# Fitting a helical minibinder to a YceI family protein

The site on this YceI family protein posed a problem of mixed chemistry. Tryptophans and aliphatic side chains lay among lysines, arginines and amides, on a surface assembled from helices, strands and loops. A binder covering such a patch has to bury the nonpolar parts while leaving the charged and polar groups with partners or with access to water. Here a 90-residue minibinder was varied against the site, with each round's mutations made on the best design so far. All the structures and binding effects were computed, and only experiments could confirm them.

Target sequence: MLRKKFLLIFASLILLAPLTTQSKEYTGVVAESSKIEFSGVQNRKTAFTGHFKEYEVSADFDSGDLSNSYINVMIELGTLESGSEKRDTKLKKGNWFDIDNTPRSYFKSESIKPVSDGIYEIEGLLEIKGISKPYSFTLEIRELVDLLKLSGNFTINRLDFDLGLGAWKNPDWVKHEVEVEFDITVKKKTE

Starting binder sequence: SRVYSIEEIRAMFRRHQRKMARKRRRGERIDNWGDFTELSMIAMVADRELARAEARHGPDSPLARQLRELYAQMEAAGRQILRDVLAQGQ

In the starting model, the binder's second helix laid Trp33 and Phe36 against the target's tryptophan-rich surface, with hydrogen bonds from Asn32 and Ser40 on either side. Its third helix set Ile81, Leu82, Val85 and Leu86 against the region around target Asn43 and Trp173.

## Round 1: F36W

Replacing Phe36 in the binder's second helix with tryptophan gave a design that ranked lower than the start. The phenyl ring had rested against target Ala167, Trp168 and Trp173, whereas the variant could not be placed reliably on the target. The larger indole may have been too bulky for that space, although no dependable structure was available to show it. Phe36 was kept.

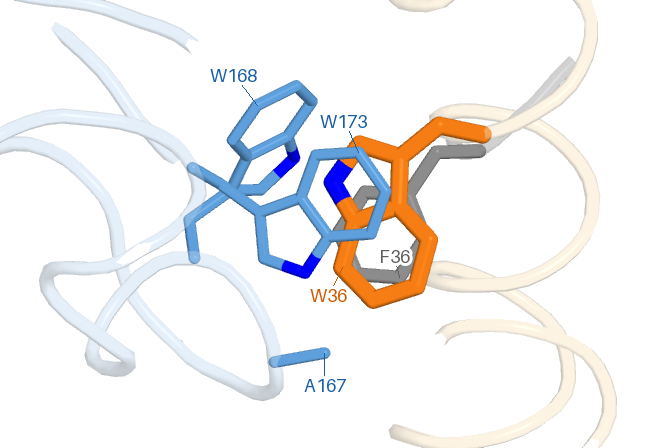
F36W is shown with target Ala167, Trp168 and Trp173, with the old side chain in gray, the new one in orange and the target's residues in blue. Each close-up shows one of several predicted models, with close polar atoms joined by dashes; a bond that most other predictions lack is treated as absent in the text.

## Round 2: F36M/V85W

The double mutation F36M/V85W was disfavored by the calculation relative to the start. It exchanged the ring lying against the target's tryptophans for a flexible thioether, and put a large indole on the third helix where valine had touched target Asn43. The model settled on no convincing arrangement of the complex, and the cost could not be divided between the two mutations. Neither was retained.

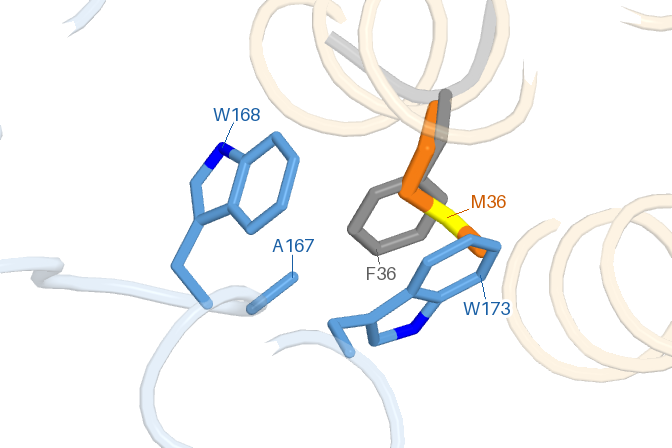
F36M is shown near target Ala167, Trp168 and Trp173, with the variant superimposed on the earlier design's pose.

## Round 3: M41D

With M41D, in the second helix, the design ranked far higher than the start. Met41 had made no consistent contact with the target, but the aspartate formed a salt bridge with target Lys90. Binder Ser40 also gained packing against target Trp168, while binder Leu86 lost touch with target Asn43.

Lys90 already lay against the binder's Trp33 and Thr37, so the likely benefit was a countercharge for a lysine that the binder partly covered. This variant became the best design so far.

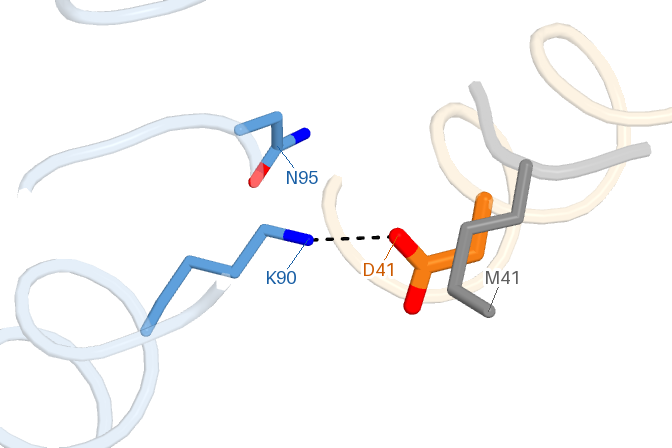
M41D is shown with target Lys90 and Asn95.

## Round 4: F36L

F36L was inferior by the score to the M41D design. Leucine reached the same target residues as phenylalanine, namely Ala167, Trp168 and Trp173, but the polar contacts shifted. Binder Ser40 traded its hydrogen bond to Trp168 for bonds to the backbone of target Leu165 and Ala167. The salt bridge from binder Asp41 to Lys90 disappeared, as did a hydrogen bond from the backbone of binder Gln90 to target Thr46, though binder Asp31 gained packing on target Lys86.

A branched side chain probably seated the helix differently from a flat ring, at the expense of contacts farther along. The mutation was dropped.

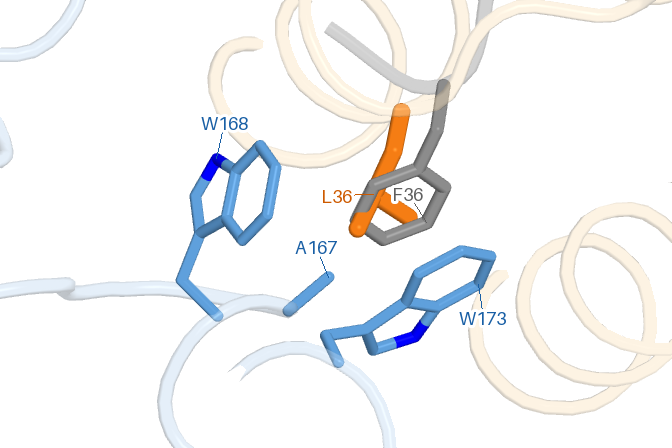
F36L is shown against target Ala167, Trp168 and Trp173.

## Round 5: S40I

The mutation S40I made the design far less likely to bind, by the model. Ser40, a helical turn beyond Phe36, had both hydrogen-bonded to target Trp168 and packed against it. With isoleucine there, no trustworthy binding geometry emerged. Isoleucine lacks the hydroxyl and adds branched bulk, and either change could have spoiled such a close approach to the target. Serine stayed.

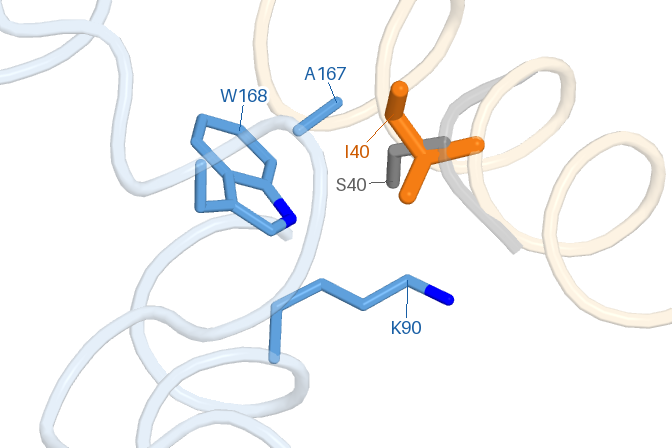
S40I is shown with target Lys90, Ala167 and Trp168.

## Round 6: W33F

W33F was predicted to destabilize the complex relative to the best design so far. Binder Trp33 had hydrogen-bonded to target Gln42 and nestled among Lys86, Arg87, Lys90, Leu91, Trp96, Trp168 and Val174. Phenylalanine still touched the basic residues and Trp168, but it no longer reached Leu91, Trp96 or Val174, and the hydrogen bond was gone.

An aromatic ring alone was apparently insufficient in a pocket that could use both the length of the indole and its NH group. Trp33 was kept.

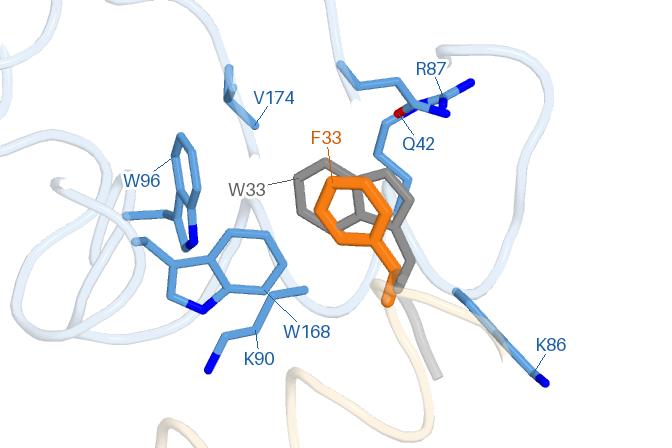
W33F is shown among target Gln42, Lys86, Arg87, Lys90, Trp96, Trp168 and Val174.

## Round 7: M44V

The M44V variant ranked lower than the best design so far and was set aside. Met44, farther along the second helix, had lain against target Asn95, which the shorter valine only grazed. Binder Ser40 also lost its hydrogen bond and packing with target Trp168, and binder Asp41 lost its salt bridge to target Lys90. Valine is β-branched, a modest helix former and no partner for an amide, so it may have unsettled this stretch of helix while offering nothing in return.

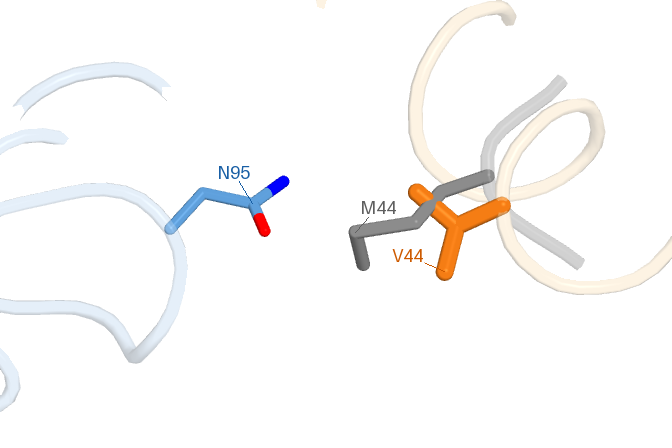
M44V is shown beside target Asn95.

## Round 8: N32Y/Q90M

Together, N32Y/Q90M were strongly disfavored by the calculation. Binder Asn32, early in the second helix, had hydrogen-bonded to target Asn43 and touched Trp173, while the binder's terminal Gln90 had bonded through its backbone to target Thr46. The variant's position on the target was too uncertain to interpret.

Crowding by tyrosine seemed the likelier cause, since methionine can make the same backbone bonds as glutamine, but neither mutation was tested alone. Both were discarded.

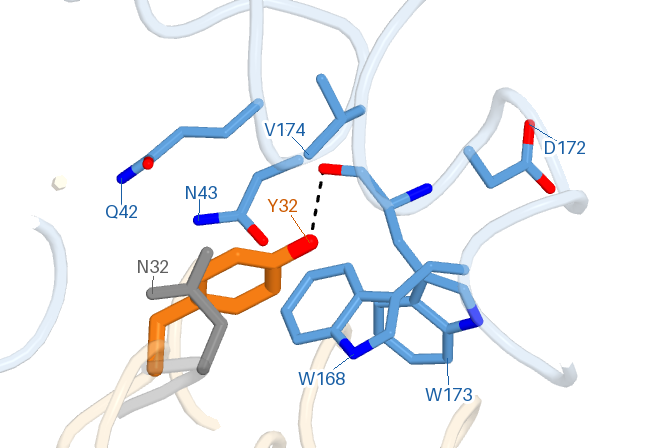
N32Y is shown with target Gln42, Asn43, Trp168, Asp172, Trp173 and Val174.

## Round 9: D31W

D31W proved far inferior by the score to the best design so far. Asp31, in the loop leading into the binder's second helix, had formed a salt bridge with target Lys86, and the tryptophan made only glancing contact with that lysine. The exchange presumably gave up a charge pair and left a large hydrophobic ring with little to cover. Aspartates just ahead of a helix can also help to start it, which may have added to the cost. Asp31 remained.

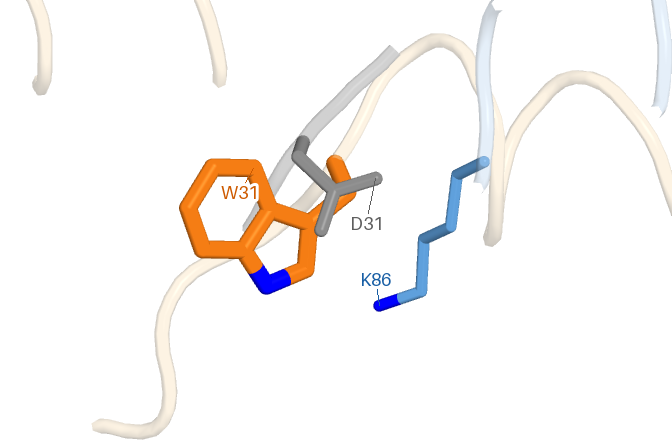
D31W is shown next to target Lys86.

## Round 10: L86F

With L86F, in the binder's third helix, the design ranked far lower than the best so far. Leucine had packed against target Arg44, and phenylalanine did the same, so the contacts did not explain this large drop. Leucine was retained.

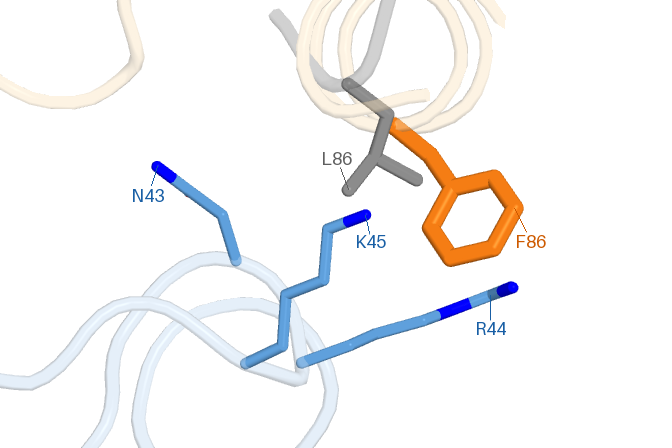
L86F is shown with target Asn43, Arg44 and Lys45.

## Round 11: N32S

N32S made the design far more likely to bind, by the model, than M41D alone. Serine preserved both the hydrogen bond to target Asn43 and the packing against Trp173. Elsewhere, the backbone bond from binder Gln90 to target Thr46 was lost.

No new contact accounted for so large a gain. One reading was that serine did the same job with less bulk and fewer rotatable bonds to fix, which would also fit the poor showing of the variant carrying tyrosine here. The best design so far now carried N32S/M41D.

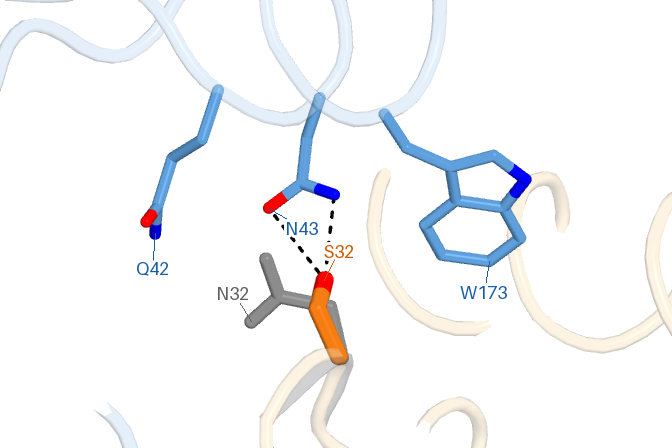
N32S is shown with target Gln42, Asn43 and Trp173.

## Round 12: F36H/L82S

The pair F36H/L82S was predicted to destabilize the complex severely compared with N32S/M41D. Binder Phe36 had covered target Ala167, Trp168 and Trp173, and binder Leu82 had met Asn43, Asp172 and Trp173 from the third helix. The calculation found no reliable placement for the variant. Both mutations put polar groups where hydrocarbon had met Trp173, which plausibly eroded the hydrophobic part of the interface, though their separate effects were unknown. Neither went forward.

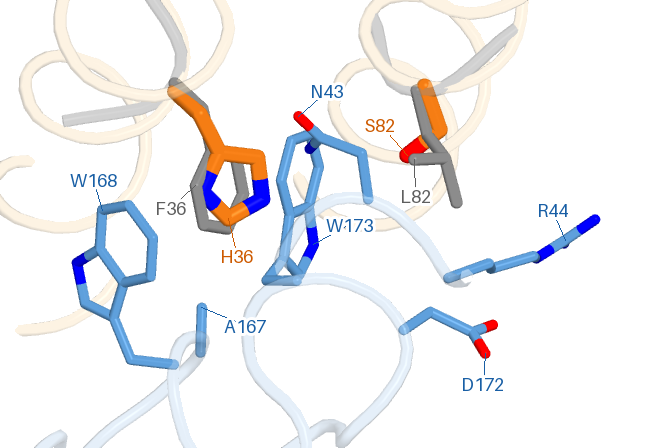
F36H/L82S is shown with target Asn43, Arg44, Ala167, Trp168, Asp172 and Trp173, with the variant overlaid on the earlier design's pose.

## Round 13: M44D

M44D was superior by the score to the best design so far. Where methionine had simply leaned on target Asn95, aspartate formed a hydrogen bond with it. A carboxylate is a good acceptor for an amide, and its charge may also have suited this generally basic site. Set beside the valine result, this suggested that a short side chain served at position 44 if it offered Asn95 a polar partner. M44D was carried forward with N32S/M41D.

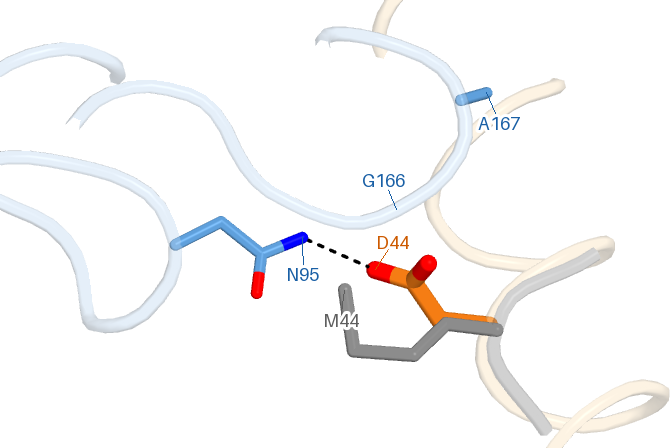
M44D is shown with target Asn95, Gly166 and Ala167.

## Round 14: T37G/G89E

The combination T37G/G89E was favored by the calculation over the best design so far. Binder Thr37 had packed against target Lys90, whereas Gly37 hydrogen-bonded to that lysine through its backbone. At the end of the binder's third helix, Gly89 had lacked a lasting contact, and Glu89 reached target Thr46 with a hydrogen bond. The salt bridge between binder Asp31 and target Lys86 was lost.

Removing the threonine side chain may have let Lys90 approach the main chain, while glutamate extended the interface at its edge. Either or both could have produced the gain, and both were kept.

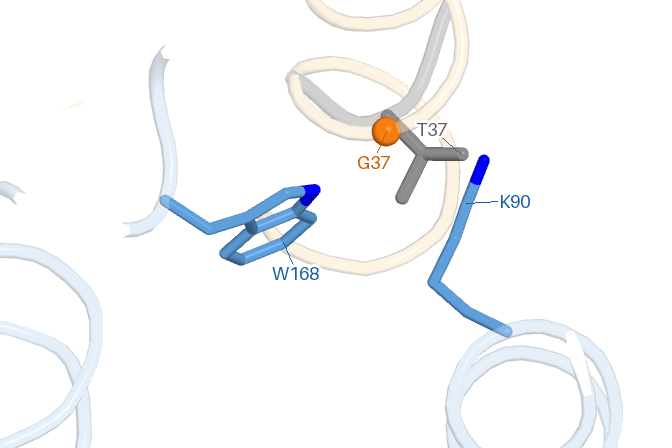
T37G is shown with target Lys90 and Trp168.

## Round 15: F36V

F36V ranked far lower than the design from round 14 and was not adopted. Valine still touched target Trp168 and Trp173 but fell short of Ala167, and binder Ser40 lost its hydrogen bond to Trp168. Leucine had cost the same bond, which suggested that the phenyl ring both filled this space and helped to hold Ser40 and Trp168 in register.

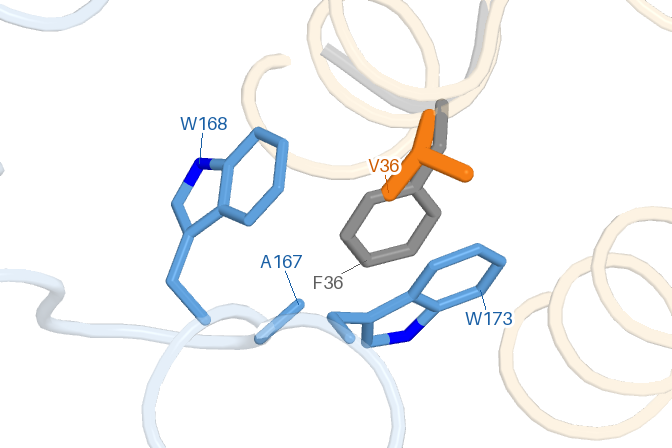
F36V is shown against target Ala167, Trp168 and Trp173.

## The best design and what the target wants

The best design overall came from round 14 and carried N32S/T37G/M41D/M44D/G89E. It ranked far higher than the start, and its interface was predicted with confidence.

Final binder sequence: SRVYSIEEIRAMFRRHQRKMARKRRRGERIDSWGDFGELSDIADVADRELARAEARHGPDSPLARQLRELYAQMEAAGRQILRDVLAQEQ

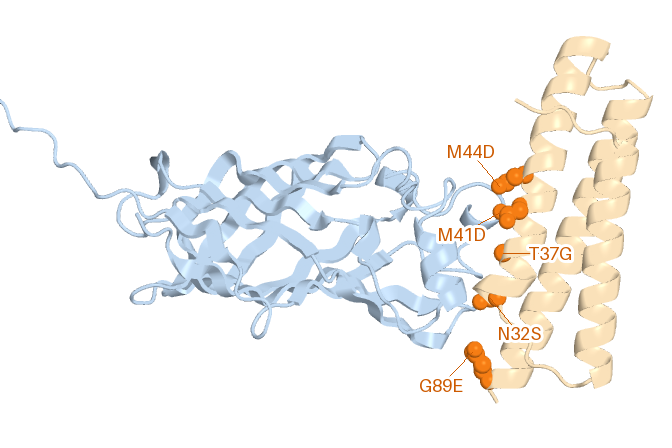
The whole final complex is shown with the target in pale blue, the binder in pale orange and the side chains that differ from the start as orange spheres.

The predictions favored an aromatic core on the binder's second helix. Position 33 called for tryptophan, which bonded to target Gln42 and reached Leu91, Trp96 and Val174. Position 36 called for phenylalanine against target Ala167, Trp168 and Trp173. On the third helix, aliphatic Ile81, Leu82, Val85 and Leu86 covered target Trp173 and the stretch from Asn43 to Lys45, although only Leu86 was varied alone.

Around that core, the calculation preferred small polar side chains matched to particular target partners: serine at 32 for Asn43, serine at 40 for Trp168, aspartate at 41 for Lys90 and aspartate at 44 for Asn95. Binder Gly37 and Glu89 were supported only as a pair. Aspartate was much preferred to tryptophan at 31, even though its salt bridge was absent from the final model.

The changes to avoid, by these predictions, were shrinking Trp33, replacing Phe36 with a larger ring or an aliphatic side chain, and putting bulky hydrophobic groups at 31, 40 and probably 32. Phenylalanine at 86 and polar residues at 36 and 82 together were also strongly disfavored. The modelled target was best served by a closely fitted hydrophobic center, ringed by serines and acidic groups that met its polar and basic residues.